# Mutating a nanobody against Protein her-1

The surface that this nanobody covered on Protein her-1, from Spirurina, was mostly helical, with loops contributing the rest. It mixed hydrophobic side chains with several acidic ones. Both the structures and the binding effects described here were computed, not measured.

Target sequence: MHRVAFVGSLILIALPLTFTKPPQYAVEKCCGTKHADCCMESIRFSRPLHCDTMELRSKITIIDCIQSEMYGFAQLSALNFTDVTCCDVFADNDNDAESECENVCVAVMQMAGLRNDRKLRKIKTCMKRNPLYRCFLRCVQWNHESSAAFVFEEHCSWRNKMLPGKLYLGDELRV

Starting nanobody: QVQLQESGGGLVQPGGSLRLSCAASGTITDLNSMGWYRQAPGKERELVASIGYFDITSYAESVEGRFTISRDNVKNTLYLQMNSLKPEDTAMYYCRDHRSNSWGQGTQVTVSS

A model of the two together, with the target as the first chain:
Amino acid sequence: MHRVAFVGSLILIALPLTFTKPPQYAVEKCCGTKHADCCMESIRFSRPLHCDTMELRSKITIIDCIQSEMYGFAQLSALNFTDVTCCDVFADNDNDAESECENVCVAVMQMAGLRNDRKLRKIKTCMKRNPLYRCFLRCVQWNHESSAAFVFEEHCSWRNKMLPGKLYLGDELRV
Amino acid sequence: QVQLQESGGGLVQPGGSLRLSCAASGTITDLNSMGWYRQAPGKERELVASIGYFDITSYAESVEGRFTISRDNVKNTLYLQMNSLKPEDTAMYYCRDHRSNSWGQGTQVTVSS
């Protein structure tokens, strides 16, 4: 049942509890004593990781560490924190008024305690019909399959101000 | 709206180095996604390097290992350090802020004997 792509992640099993380490363990291993309260707040309340004295590079490392310790490696989705660069697909887009989806994307990617399939759902639904979501997924797939930089003007067709006519390739990440 | 101005281009011999600068009129943070692009005569403009959220960087394969993108949020300046330059790197170089879709006017880099 935990293999059913887990729209419900139940295991009767319900179980993610038996396969997910307690948040306290992840915080101790990934954040140390200095950032423990801040990390626990991010996990417990599903908030972006926002610690007063934490350097930005440490933030990236800590988020990936927490995800790995709480949920395991590629069990639910292939999304990594470095895929936050793919939020850039929203930045160069006149249809993302007031940067609503860009901001949602960057925020949810920083939520250390939020499972990756839930992050993807929040990004997909940042507006009622999100035509840019498929471009985000294409960017994520590109990053996992290629060492070359993703160029959304070349690889996305929805509104390429420089390179019109690129095609979507799919709409879900594979596990 | 951010205004961008490139500088630091010039003529250099193969194997030489240049450092390009892009001064921004607005505040730059680690939440700004920015990039360096280049356009050689008769070719389409291409991405050279980008620096995104939290200073995560990416490079075109043709420049990886030779070029380094960075930014200074105090000076509101984006940089491109270019080492081991080749004649193929000859182009007009542009900086871009992705959120505002603002471009600089460009700075010429010429690599020749």

Residues are numbered sequentially along each chain, without an antibody numbering scheme. Every candidate was made from the running best and compared with it, and mutations always refer to the binder.

## S33K, S58L and N101Q

The first candidate combined S33K, S58L and N101Q, and was predicted to bind far more weakly than the start. In the starting design, S33 in CDR1 hydrogen-bonded to the target's D88, while S58 in CDR2 and N101 in CDR3 rested against its A149 and D92. All three replacements were larger, so crowding was possible, but no reliable pose emerged to show it.

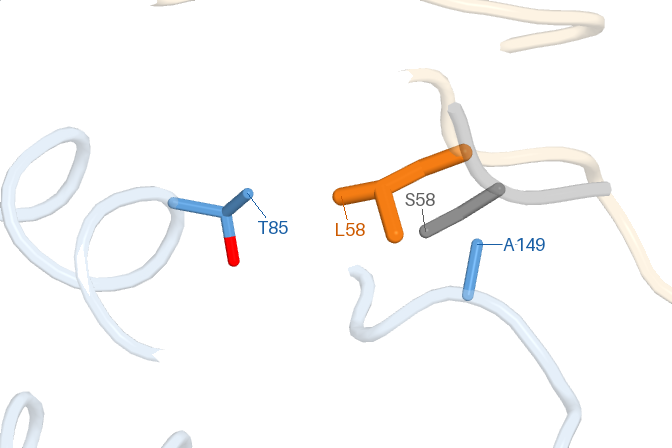
S58L near the target's T85 and A149, with the old side chain in gray, the new one in orange and target residues in blue. In every panel, a dashed line is a polar contact in that particular model; some don't hold up in repeat predictions, and the text doesn't count them.

## F54P and R96K

F54P with R96K scored far below the running best. F54 in CDR2 had nestled among the target's L56, F81, V84, V106 and Q110, and R96 in CDR3 had formed a salt bridge with its E153. Proline removes the aromatic ring and constrains the backbone, while lysine keeps the charge with a shorter reach. The candidate could not be placed with confidence.

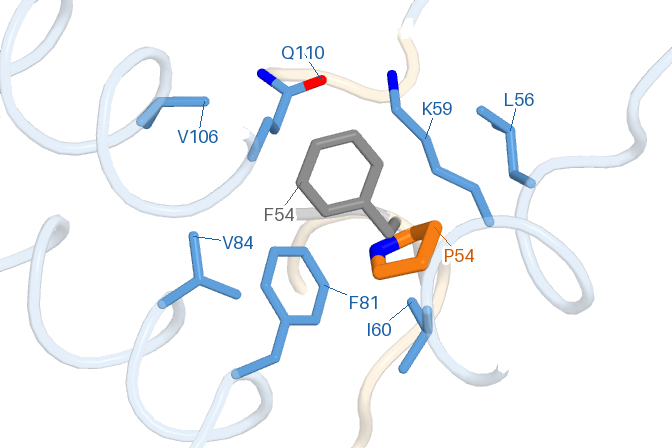
F54P laid onto the earlier pose, near the target's L56, F81, V84 and V106.

## Y53F

On its own, Y53F was expected to reduce affinity. The CDR2 tyrosine had lain against the target's V84, C87, D88, E102 and V106, and hydrogen-bonded to E102. Phenylalanine kept all of that packing except V84 but, lacking a hydroxyl, lost the bond. This suggested that the site rewarded a hydrogen-bond donor.

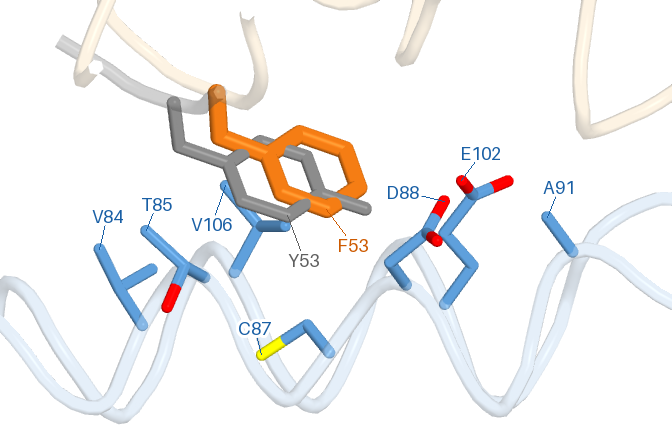
Y53F beside the target's D88, E102 and V106.

## Y53F, S58D and Y59F

Combining Y53F with S58D and Y59F gave much weaker predicted binding. Besides removing the hydroxyl that bonded to the target's E102, it put a charge where the binder had touched the target's nonpolar A149. The binder's Y59 had only grazed the surface. With no dependable pose, the extra loss could not be traced.

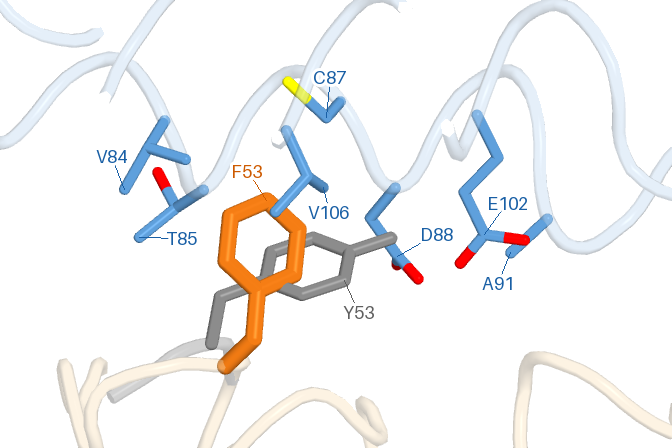
Y53F laid onto the earlier pose, near the target's D88, E102 and V106.

## D30M, F54I and N101K

A large drop in affinity was expected for D30M, F54I and N101K together. D30 in CDR1 had touched the target's L56, and N101 its D92, so methionine and lysine looked like reasonable partners. Isoleucine, however, replaced the broad ring of F54 with a smaller, branched group. The pose was too uncertain to separate their effects.

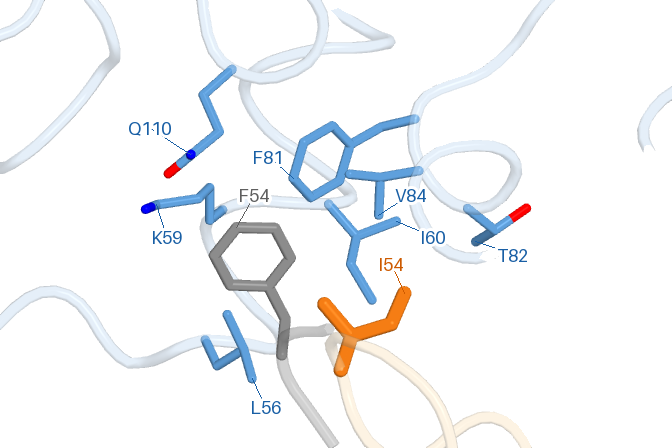
F54I among the target's L56, F81, V84 and Q110.

## Y53I

The Y53I candidate scored below the running best. Isoleucine touched the target's V84, T85 and V106 but could not hydrogen-bond to E102. The pose shifted, giving the binder's R96 a salt bridge to the target's E154 but breaking the bond between the binder's S33 and the target's D88. As with phenylalanine, hydrophobic packing seemed insufficient here.

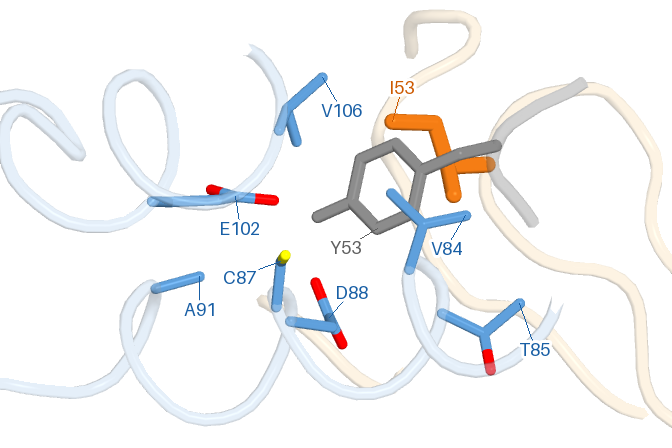
Y53I near the target's V84, T85, E102 and V106.

## S33V

S33V was predicted to bind more tightly and became the running best. Valine gave up serine's hydrogen bond to the target's D88 and packed against that residue instead, while the binder's Y53 gained a bond to the D88 backbone. A slightly bulkier side chain may have seated the neighboring loops better, outweighing the lost bond.

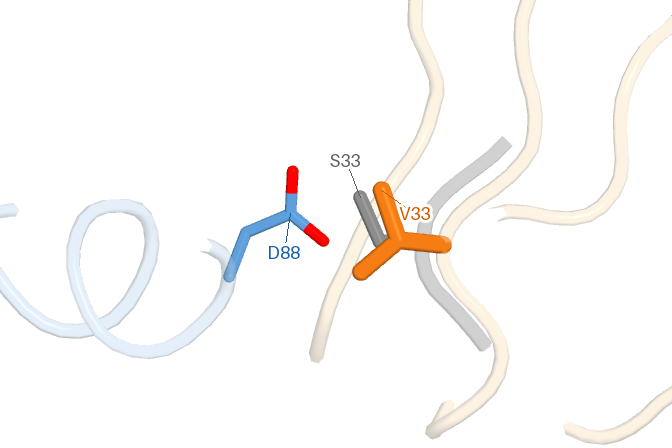
S33V beside the target's D88.

## I28T

I28T left predicted affinity essentially unchanged and was not kept. Neither isoleucine nor threonine made lasting contact with the target from this CDR1 position, which probably explained why the added polarity mattered little.

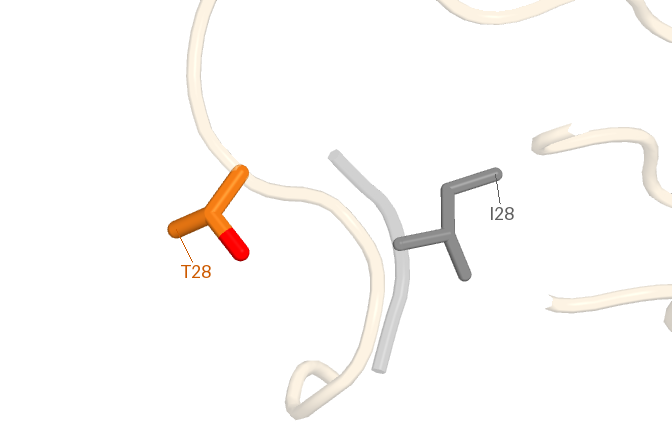
I28T, with the old binder laid onto the new pose and no target residue close enough to draw.

## V33G and F54H

Pairing V33G with F54H was expected to reduce affinity sharply. Glycine removed the side chain that had packed against the target's D88, and histidine brought a polar ring to the largely hydrophobic patch around its F81, V84 and V106. Either could have hurt, and no trustworthy pose was found.

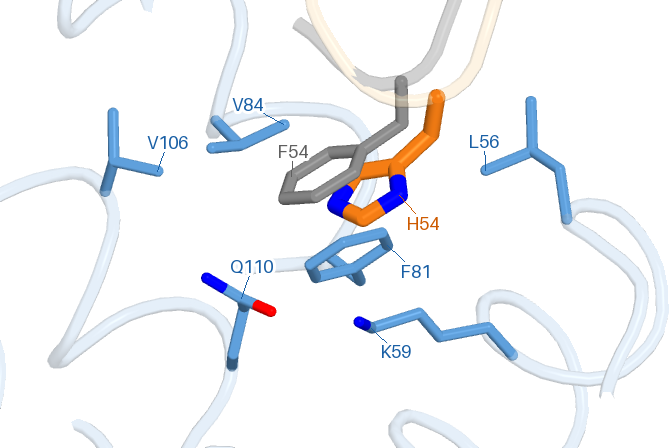
F54H laid onto the earlier pose, near the target's F81, V84 and V106.

## F54M, D55I and Y59W

The CDR2 candidate F54M, D55I and Y59W scored far below the running best. The binder's D55 and Y59 had only brushed the target, whereas F54 had been well embedded. Flexible methionine may have been a poor substitute for a rigid ring, though the binding mode remained unresolved.

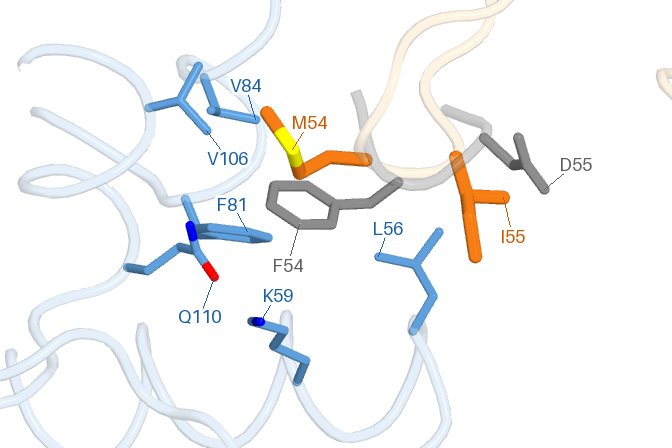
F54M and D55I laid onto the earlier pose, near the target's L56, F81 and V84.

## Y53W and Y59F

With Y53W and Y59F, the nanobody was predicted to bind much more weakly. Y53 had been hydrogen-bonding to the target's E102 and to the backbone of its C87 and D88, while Y59 was peripheral. Tryptophan can donate a hydrogen bond too, but may have been too bulky or wrongly angled. No convincing pose was available to check this.

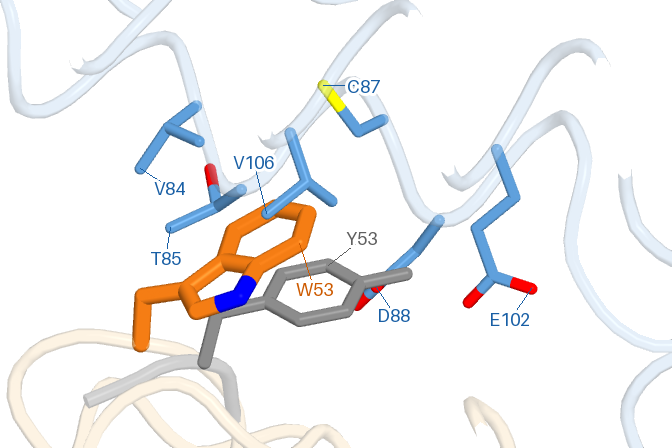
Y53W near the target's C87, D88 and E102.

## I28T, Y53H and H98R

Together, I28T, Y53H and H98R were expected to enhance affinity, and all three were carried forward. H53 packed less widely than tyrosine but kept the hydrogen bond to the target's E102. In CDR3, H98 had packed against and bonded to the target's D88; R98 bonded to that residue's backbone and reached its F152.

The pose shifted, letting the binder's framework Y37 hydrogen-bond to the target's E153, while the binder's N101 left the target's D92. T28 still made no steady contact and had been neutral alone, so the gain probably came from one or both of the other mutations.

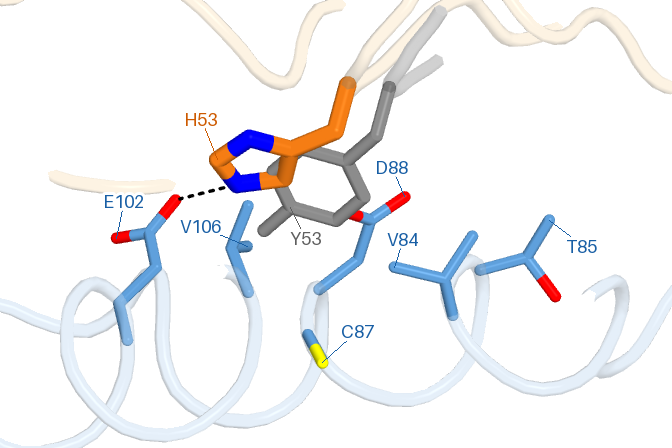
Y53H near the target's D88, E102 and V106.

## N32A and I56F

N32A with I56F scored above the running best and replaced it. The binder's I56, in CDR2, had touched the target's L56 and T85; phenylalanine kept both and added I60, T82 and V84. Position 32 in CDR1 merely skimmed the target's E102 before and after. Fuller coverage of the hydrophobic patch was the likelier explanation, although neither mutation was tried alone.

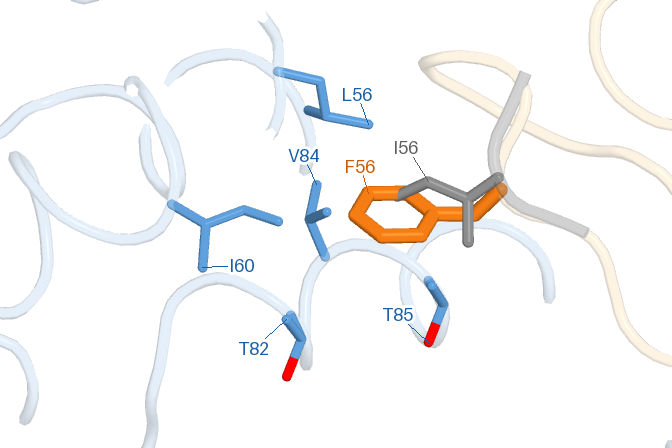
I56F among the target's L56, I60, T82, V84 and T85.

## Y59A

Y59A scored about level with the running best, which stayed in place. Tyrosine and alanine both made only glancing contact with the target's A149, suggesting that the ring contributed little to the interface.

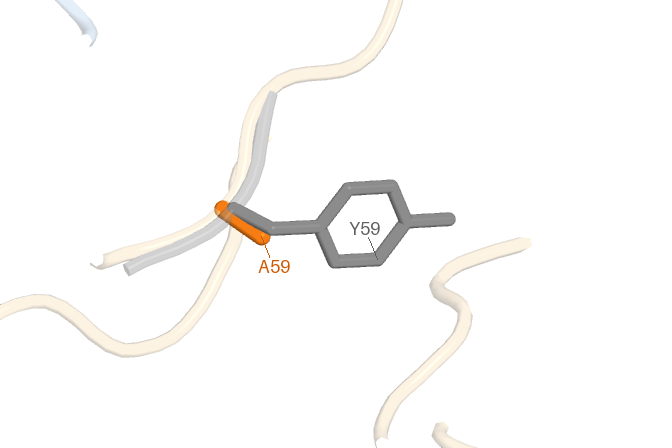
Y59A, with no target residue close enough to draw.

## G52P, H53T and F56M

Predicted binding was far weaker with G52P, H53T and F56M, all in CDR2. P52 gained contact with the target's T85, and M56 covered much the same patch as phenylalanine. T53 hydrogen-bonded to the target's D88 but no longer reached E102 or V106. That loss echoed earlier candidates, though proline may also have strained the loop.

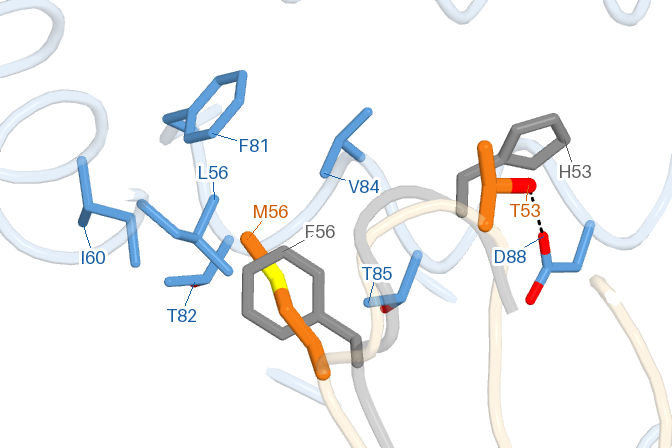
F56M and H53T near the target's L56, I60, V84 and D88.

## Y59F and R98K

Y59F with R98K made no clear difference to predicted affinity, and neither was adopted. Position 59 stayed marginal. K98 kept arginine's contact with the target's F152 and hydrogen-bonded to the backbone of its D88, V89 and A91. Those bonds brought no evident gain, so either long, positive side chain appeared acceptable.

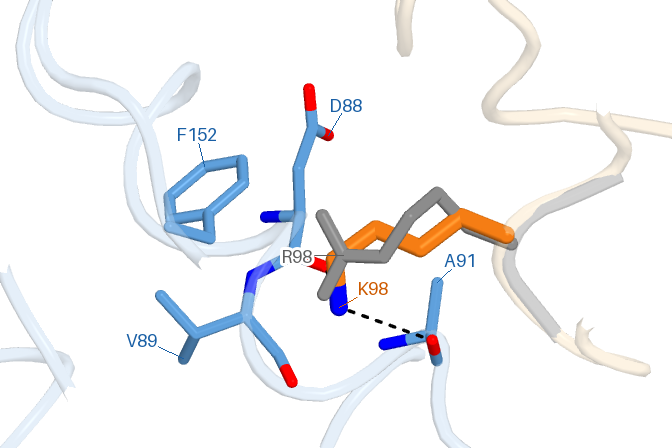
R98K near the target's D88, V89, A91 and F152.

## G52R, F54L and Y59F

The combination of G52R, F54L and Y59F was predicted to bind more weakly. Where glycine had hardly touched the target, R52 formed a salt bridge with its D88 and bonded to its T85 backbone. But the pose shifted, L54 lost phenylalanine's contacts with the target's L56 and V106, and F59 made no steady contact. The new salt bridge may not have paid for the thinner packing.

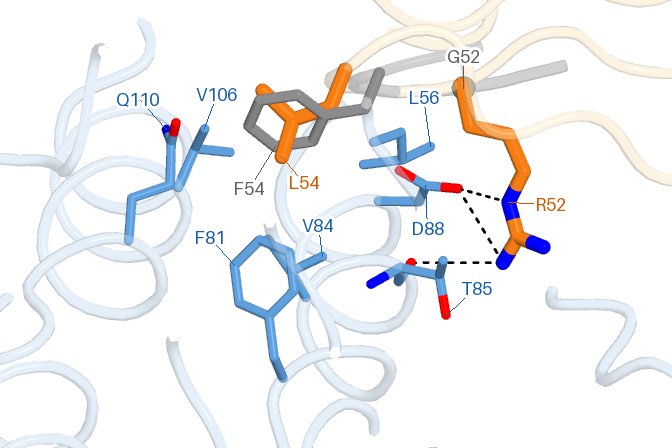
F54L and G52R near the target's F81, V84, T85 and D88.

## The resulting design

The best design overall carried I28T, N32A, S33V, Y53H, I56F and H98R. It scored far above the start, with a confidently modelled interface.

Final nanobody: QVQLQESGGGLVQPGGSLRLSCAASGTTTDLAVMGWYRQAPGKERELVASIGHFDFTSYAESVEGRFTISRDNVKNTLYLQMNSLKPEDTAMYYCRDRRSNSWGQGTQVTVSS

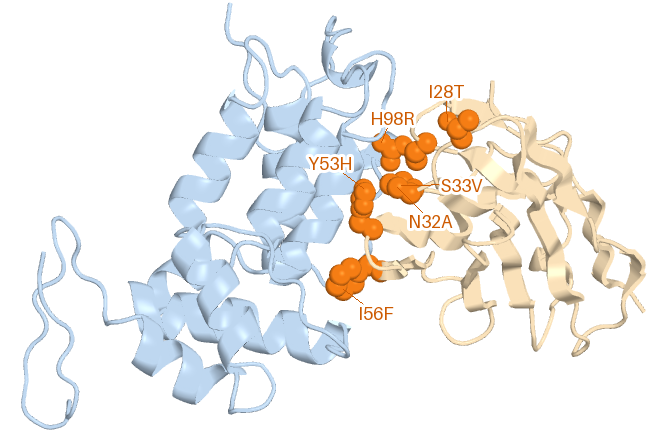
The final complex, with the target in pale blue, the binder in pale orange and side chains that differ from the start as orange spheres.

## What this target wants from a binder

The predictions favored aromatic rings at binder positions 54 and 56, covering the target's L56, I60, F81, V84 and V106. Every candidate that replaced F54 scored lower, although each carried other mutations too. At binder position 53, they favored histidine or tyrosine, able to hydrogen-bond to the target's E102. At position 33, valine against the target's D88 outscored serine.

Positive side chains in CDR3 accompanied this core. The binder's R96 and R99 formed salt bridges with the target's E153 and E102, and position 98 accepted arginine or lysine against its F152. In the framework, Y37 and L47 met the target's E153 and V151, while binder positions 28 and 59 offered little to gain.

The predictions argued against a purely hydrophobic residue at binder position 53 and, less directly, against tryptophan or threonine there, replacing F54, or swapping G52 for something larger.